The binder covers a mixed surface on TsaE, a tRNA threonylcarbamoyladenosine biosynthesis protein from Alphaproteobacteria. Loops present a phenylalanine and an arginine, strands offer backbone groups and hydrophobic side chains, and helices add acidic residues.

The target sequence: MSASPQPRSPSHAVIEIALPGPGDTAALAGVVAGVAGRGDVIGLSGDLGAGKTTFARAFIYARDEAAGASVHEEVPSPTFTLVQIYQCGDVPVWHFDLFRIARPEDAIELGIDEAFSTAISLIEWPERLGSLCPRDRLDIRLEMVDGGAARKARLTGHGSWAARLGRLDLHG

The starting binder, a nanobody of 116 residues: QLQLVESGGGLVQAGGSLRLSCTASGSVDAMGWFRQGPGKEREFVAVIYIFINSAYYVDSVKGRFTISRDNAKNTLYLQMNSLKSEDTAVYYCAARPSIRDNKIYWGKGTRVTVSS

Backbone model:
């Protein structure tokens, strides 16, 4: 789904959020999980240790819980597998780690086109997609702050997310 | 049920070489090596992604280790050159049958000891 070709509104929106501890990263993930749906693309960027996989795990757990799961499937980092697929009720979550792909078109071999149309896509290292990255997406950049004791998140909503980002119930 | 059989471990002096092998019992789309040193967690070493024909290594082994595969034999190799004492570990073969399968299958491991 592409945005209107004649926008008078911002082409994107930005929110910054403090994340003093790992529980705060998980809480943010839960909020985003509550509003995400089929076709949504969520990019997770930041250096190693910034909390990308922590976010993704909490997102998947929240979707599982919303679908009625009482026992969580393990959500390991997809660093080796490059993609892992979680059913989470009606709308699957495809969790990608693109750190090791050499070219953006390698992501097509991982099934990313299918994920974009049928699922929620959580993408670590989304910059590896280059021009394949959808215009309608939420980007979450996680950064270490305060000497590594805390994190912050910069959320950038593109396309439909420009308006949707403002509607998130962020407790902070 | 995918089975992975490793071989080639042993005792070698620092600076020496070893070649590890891992044969898979069925189709795979990624195969790689992890290692676990004494008192340490299992860590990534190298991987081949067959479906995109690419290889990746942890920085500490780049230039010294070469991962390769014989497609006809369904066998993965790790050529380890210029071995250092810190390469001492149990080396585990890992594989995934399909990109649609979240499960990683593991071999039993083969011990590599590098004496100084």
């Amino acid at each position: 789904m592409s945005a209107s070709p004649q926008p008078r509104s911002p082409s994107h929106a930005v929110i910054e959020i403090a994340l003093p501890g790992p529980g705060d990263t998980a809480a943010l993930a839960g909020v985003v999980a509550g509003v995400a749906g089929r076709g949504d693309v969520i990019g997770l960027s930041g250096d190693l240790g910034a909390g990308k996989t922590t976010f993704a795990r909490a997102f998947i757990y929240a979707r599982d819980e919303a679908a009625g799961a009482s026992v969580h499937e393990e959500v390991p980092s997809p660093t080796f597998t490059l993609v892992q697929i979680y059913q989470c009720g009606d709308v699957p979550v495809w969790h990608f780690d693109l750190f090791r792909i050499a070219r953006p078109e390698d992501a097509i071999e991982l099934g990313i086109d299918e994920a974009f149309s049928t699922a929620i896509s959580l993408i670590e290292w989304p910059e590896r997609l280059g021009s394949l990255c959808p215009r309608d997406r939420l980007d979450i950049r996680l950064e270490m702050v305060d000497g590594g004791a805390a994190r912050k998140a910069r959320l950038t909503g593109h396309g439909s997310w420009a308006a949707r980002l403002g509607r998130l119930d962020l407790h902070g | 049920q995918l089975q992975l059989v490793e071989s080639g471990g042993g005792l070698v002096q620092a600076g020496g070489s070893l070649r590890l092998s891992c044969t898979a019992s069925g189709s795979v789309d990624a195969m790689g090596w992890f290692r676990q040193g004494p008192g340490k967690e299992r860590e990534f070493v190298a991987v081949i992604y067959i479906f995109i024909n690419s290889a990746y290594y942890v920085d500490s082994v780049k230039g010294r280790f070469t991962i390769s595969r014989d497609n006809a034999k369904n066998t993965l190799y790790l050529q380890m050159n210029s071995l250092k004492s810190e390469d001492t570990a149990v080396y585990y073969c890992a594989a995934r049958p399909s990109i649609r399968d979240n499960k990683i299958y593991w071999g039993k491991g083969t011990r590599v000891t590098v004496s100084s």

Every structure and outcome here is predicted by computation; nothing is measured. Numbering is sequential along each chain and follows no antibody scheme. Each candidate is made from the parent, the best design so far.

What happens when the binder takes A95Y and R100Y? It comes out far behind in the prediction. In the parent, binder Ala95 grazes target Phe80, while binder Arg100 rests on target Trp94 and forms a salt bridge with Glu114. The candidate cannot be placed reliably, so neither tyrosine can be singled out.

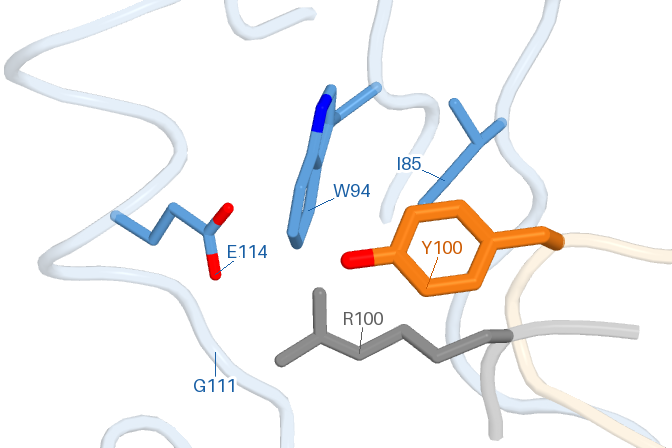
R100Y near target Ile85, Trp94 and Glu114, with the old side chain gray, the new one orange and target residues blue. Here and below, any dashes link polar atoms that lie close in one sampled model; some don't hold up in repeat predictions, and the text doesn't count them.

And if R100Y is paired with R96K? This candidate is far inferior by the score. The parent's Arg96 lies against target Thr81 and hydrogen-bonds to its backbone. Lysine keeps the charge with a different bonding geometry, but no dependable complex emerges to show whether that matters.

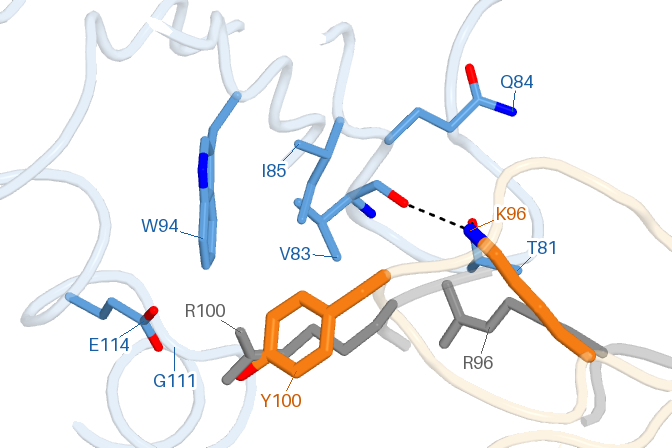
R96K and R100Y with target Thr81, Val83, Trp94 and Glu114.

How do A30T and Y49L fare? Predicted affinity is lower. Binder Thr30 gains contact with target Phe80 and Thr81. However, binder Tyr49 hydrogen-bonds to the backbone of target Thr79 and Phe80 and nestles against Phe80, Leu82 and Arg100, whereas leucine only meets Thr81 and Leu82. Losing the ring and hydroxyl probably outweighs the gain.

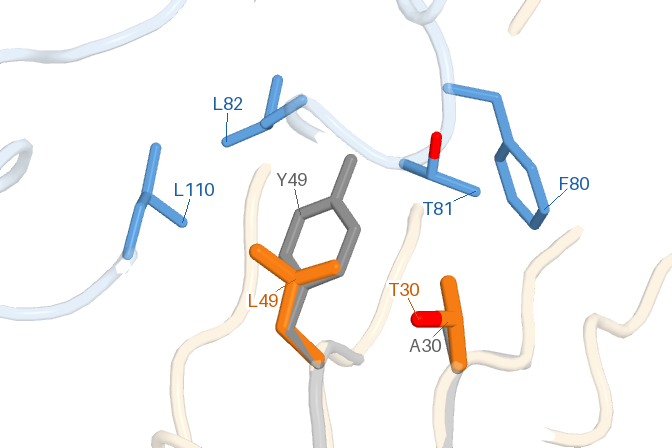
Y49L and A30T near target Phe80, Thr81 and Leu82, with the parent laid onto the candidate's pose.

What of Y49K, R96L and R100K together? The candidate underperforms badly in silico, with no trustworthy placement. The mutations replace the side chains that bond to the backbone of target Thr79 to Thr81, along with the partner of target Glu114. Disturbing so much polar pairing at once may be the cause.

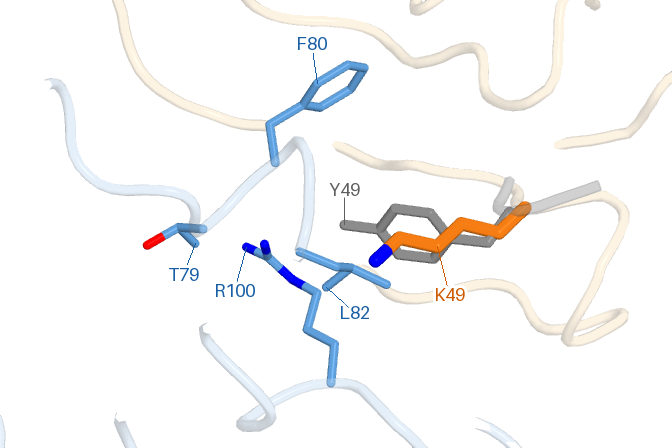
Y49K laid onto the parent's pose, beside target Thr79, Phe80, Leu82 and Arg100.

Where do Y49W, R96H and R100N lead? The modelled interface deteriorates. Binder Trp49 keeps the backbone bond to target Phe80 but loses that to Thr79. Binder His96 touches target Phe80 and Thr81 without arginine's hydrogen bond, and the short Asn100 gives up target Trp94 and Glu114, merely brushing Ile85. Any of these losses could contribute.

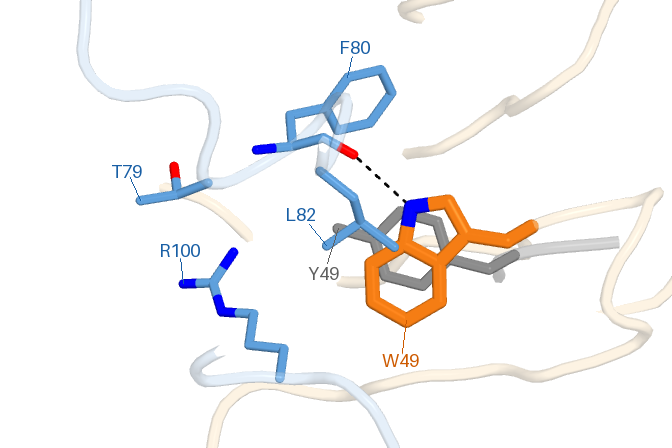
Y49W among target Thr79, Phe80, Leu82 and Arg100.

What follows from Y56F, I99D and R100K? Predicted affinity is much lower, and the binder's position becomes uncertain. The parent's Tyr56 leans on target Arg100, and its Ile99 on target Leu110. Aspartate would bring negative charge to a hydrophobic contact near acidic residues, a plausible penalty, though the other mutations may share the blame.

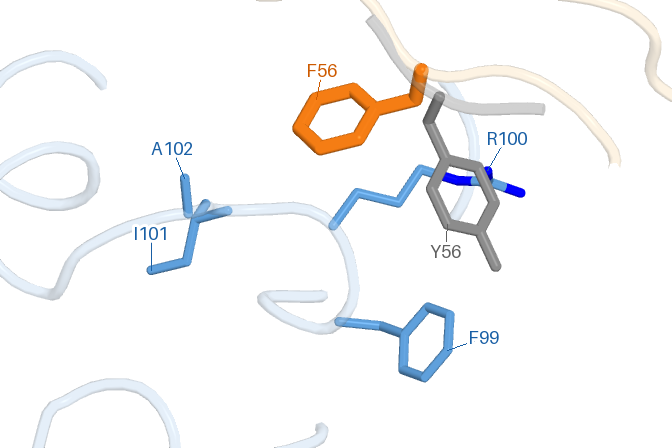
Y56F beside target Phe99, Arg100, Ile101 and Ala102.

How does a candidate with F51P, Y56Q and R100K compare? It is inferior by the score, and its pose shifts. Binder Phe51 covers target Glu109 and Leu110, while proline scarcely reaches Glu109. Binder Lys100 trades target Trp94 and Glu114 for Ile85. A new hydrogen bond from binder Gln56 to the backbone of target Arg100 apparently cannot compensate.

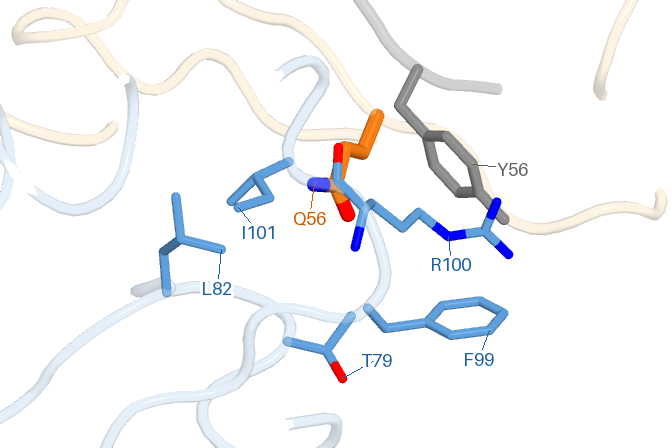
Y56Q with target Thr79, Leu82, Phe99 and Arg100.

What do I52V, R96Y and R100K bring? They leave the candidate far behind in the prediction. Valine shortens binder Ile52, which sits against target Asp106 and Glu109, while the arginines facing target Thr81 and Glu114 are replaced. Without a credible complex, the cause stays open.

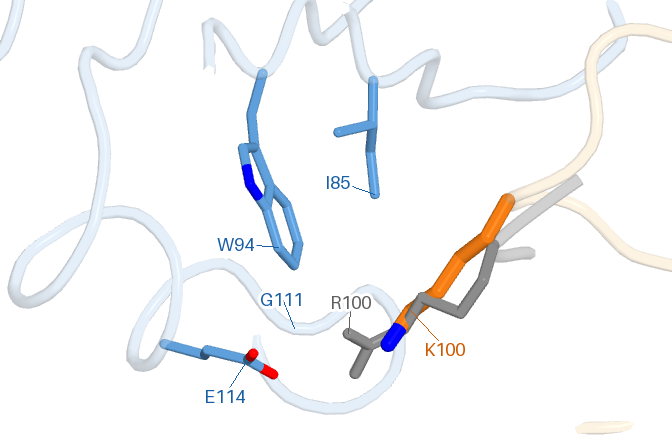
R100K near target Ile85, Trp94, Gly111 and Glu114.

What if the mutations are Y56N, A95I and N102V? The candidate underperforms heavily in silico and finds no convincing pose, so the starting design remains the parent. Binder Asn102 contacts target Gln84 and hydrogen-bonds to the backbone of Ile85. Valine's side chain cannot make such a bond, although losing the ring at binder position 56 or adding bulk at 95 could also matter.

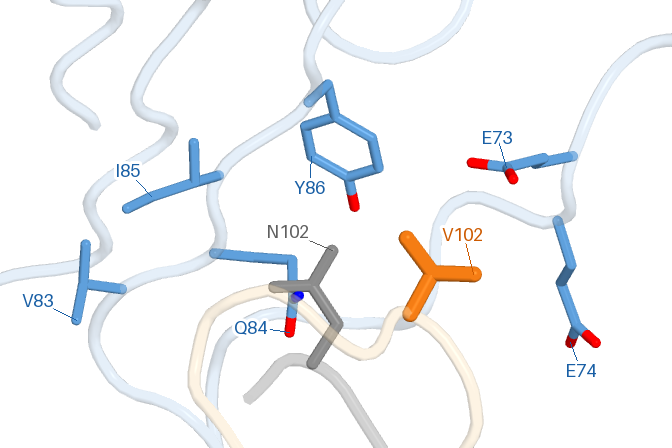
N102V beside target Glu73, Gln84, Ile85 and Tyr86.

How does the binder respond to F51L and R96Q? The modelled interface improves, and both mutations pass into a new parent. Binder Leu51 only skims target Glu109 and Leu110, and Gln96 lies against target Phe80 and Thr81 without arginine's backbone bond. Binder Tyr49 also loses its bond to target Thr79. Yet binder Ala30, Phe34 and Ile99 gain contact with target Phe80, Thr79 and Val83, respectively, so the smaller side chains may let their neighbors settle closer.

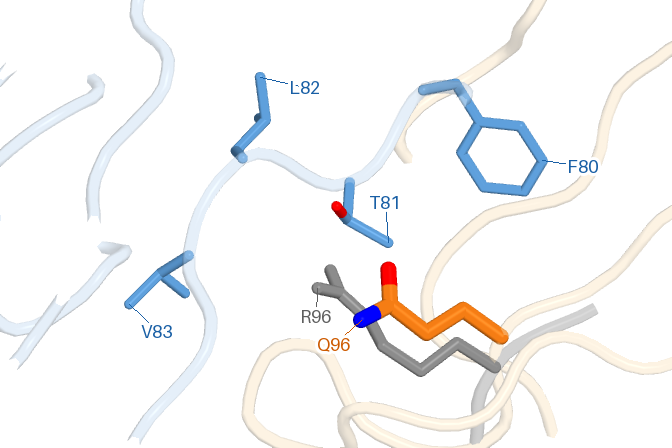
R96Q with target Phe80, Thr81, Leu82 and Val83.

What do N53D, Q96K and R100Y do to this parent? Predicted affinity is far lower. Binder Asp53 makes no lasting contact, and Lys96 adds a hydrogen bond to target Gln84. Binder Tyr100 retains target Ile85 but reaches neither Trp94 nor Glu114. Nearby, binder Ile99 leaves target Leu110 and binder Asn102 loses its backbone bond to target Ile85, suggesting that the whole loop sits less well.

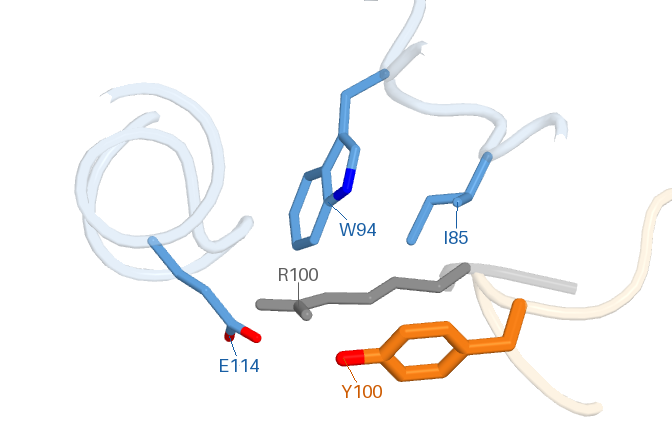
R100Y near target Ile85, Trp94 and Glu114, with the parent laid onto the candidate's pose.

What comes of Y56W and A95M? The candidate is about level by the score, and the parent stays. Binder Trp56 meets target Phe99 and Arg100 as tyrosine does, and binder Met95, like alanine, hardly reaches target Phe80. The added bulk finds no new partner.

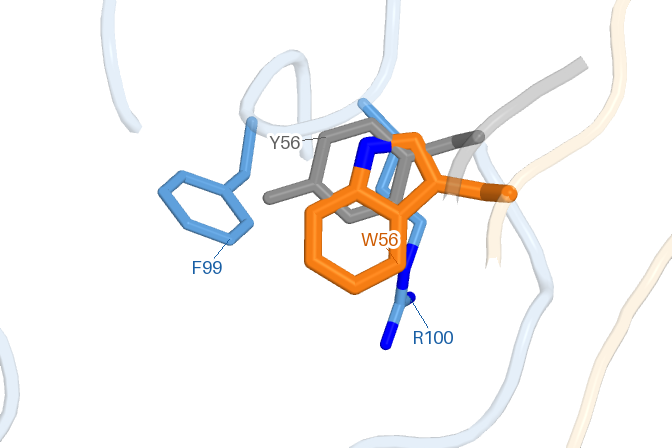
Y56W beside target Phe99 and Arg100.

And S54R with Q96K and R100Y? This combination comes out far behind in the prediction. The parent's Ser54 lightly brushes target Ala102 and Asp106, its Gln96 meets target Phe80 and Thr81, and its Arg100 pairs with target Glu114. The candidate's placement is too uncertain for contacts to explain the drop.

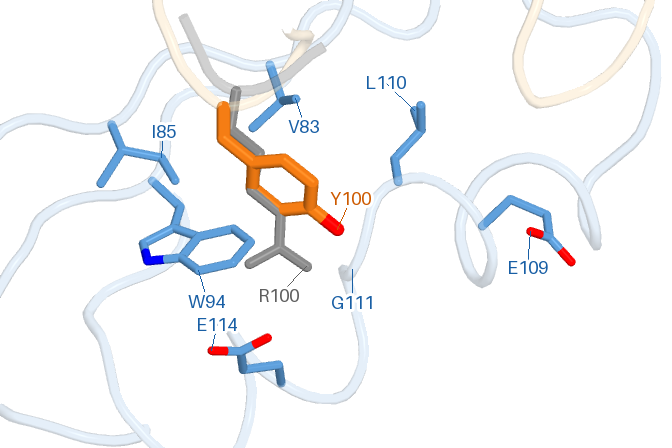
R100Y laid onto the parent's pose, near target Ile85, Trp94, Leu110 and Glu114.

Where do D29T, A55I and R100Y take the design? It outperforms the parent in silico and replaces it. Binder Tyr100 rests against target Ile85, Trp94 and Glu114, exchanging the salt bridge for a hydrogen bond to Glu114. A ring tipped with a hydroxyl suits a hydrophobic patch with an acidic rim. Binder Tyr49 also gains bonds to target Arg100 and the Thr79 backbone. Binder positions 29 and 55 make no steady contact before or after, but given tyrosine's earlier showings, these mutations may help indirectly.

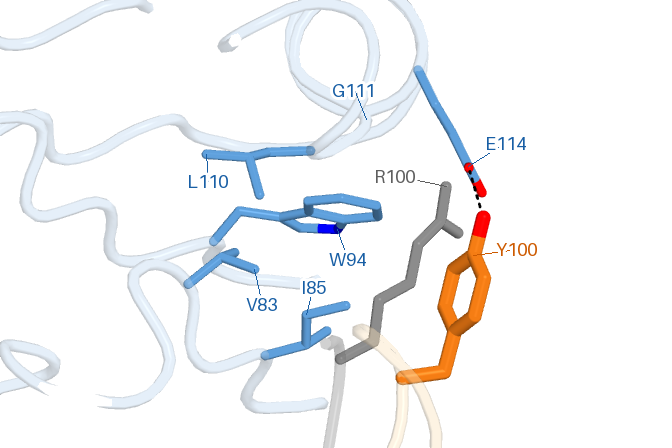
R100Y among target Val83, Ile85, Trp94, Leu110 and Glu114.

What is the effect of L51Q, Y56V and Q96N? The modelled interface deteriorates sharply. The mutated residues keep much the same partners, with binder Val56 still on target Arg100 and Asn96 on target Thr81. However, binder Tyr49 loses hold of target Arg100, and binder Ile99 moves from target Leu110 to Ile85. These indirect changes may account for the decline.

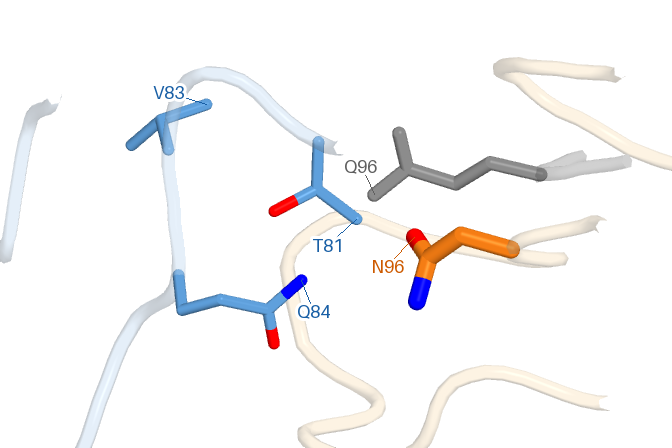
Q96N beside target Thr81, Val83 and Gln84.

How do N53D, S54R and Q96K fare together? Predicted affinity is higher, and all three are kept. Unlike the parent's serine, binder Arg54 reaches target Ala102 and hydrogen-bonds to the backbone of target Arg100. Binder Lys96 stays on target Thr81 and adds a bond to the Val83 backbone, while binder Asp53 has no steady partner. Long hydrogen-bond donors suit exposed backbone carbonyls and may explain the gain, though no mutation is isolated. Each has appeared in a losing candidate, so context seems to matter.

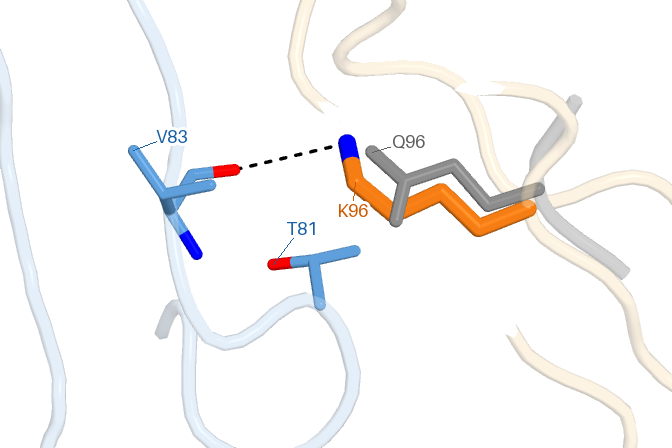
Q96K with target Thr81 and Val83.

This candidate is the best overall, far ahead of the start in the prediction and with a confidently modelled interface. It carries D29T, F51L, N53D, S54R, A55I, R96K and R100Y.

Its sequence: QLQLVESGGGLVQAGGSLRLSCTASGSVTAMGWFRQGPGKEREFVAVIYILIDRIYYVDSVKGRFTISRDNAKNTLYLQMNSLKSEDTAVYYCAAKPSIYDNKIYWGKGTRVTVSS

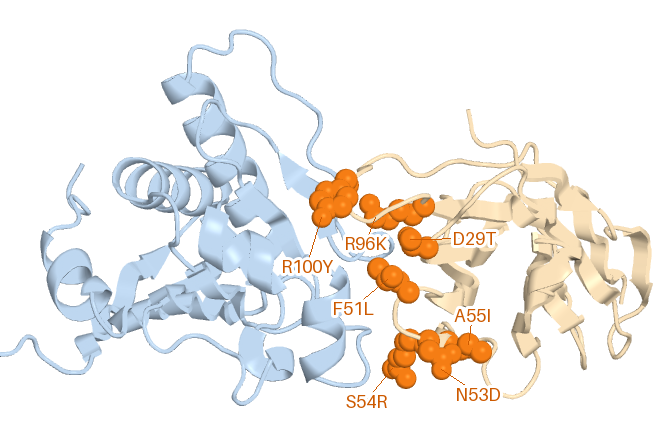
The whole final complex, with the target pale blue, the binder pale orange and side chains that differ from the start as orange spheres.

What, then, does this target want? The predictions favor a hydrophobic cradle around target Phe80, built from binder Phe34, Phe44, Val47, Tyr49, Ala94 and Ile104. They also favor hydrogen bonds to the target's backbone: from binder Tyr49 to Thr79 and Phe80, Arg54 to Arg100, Lys96 to Val83, and Asn102 to Ile85. Binder Ile52 and Ile99 supply nonpolar cover around target Leu110, and an aromatic ring at binder position 56 suits target Arg100. Binder position 100 does best when it spans target Trp94 and Glu114, as arginine can and tyrosine does in a suitable background.

Candidates fall behind in the prediction when they replace binder Tyr49, or put aspartate at 99, lysine or asparagine at 100, a nonaromatic residue at 56, or valine at 102. Those mutations always come with others, so each is a choice to avoid provisionally, and to judge alongside the rest of the sequence.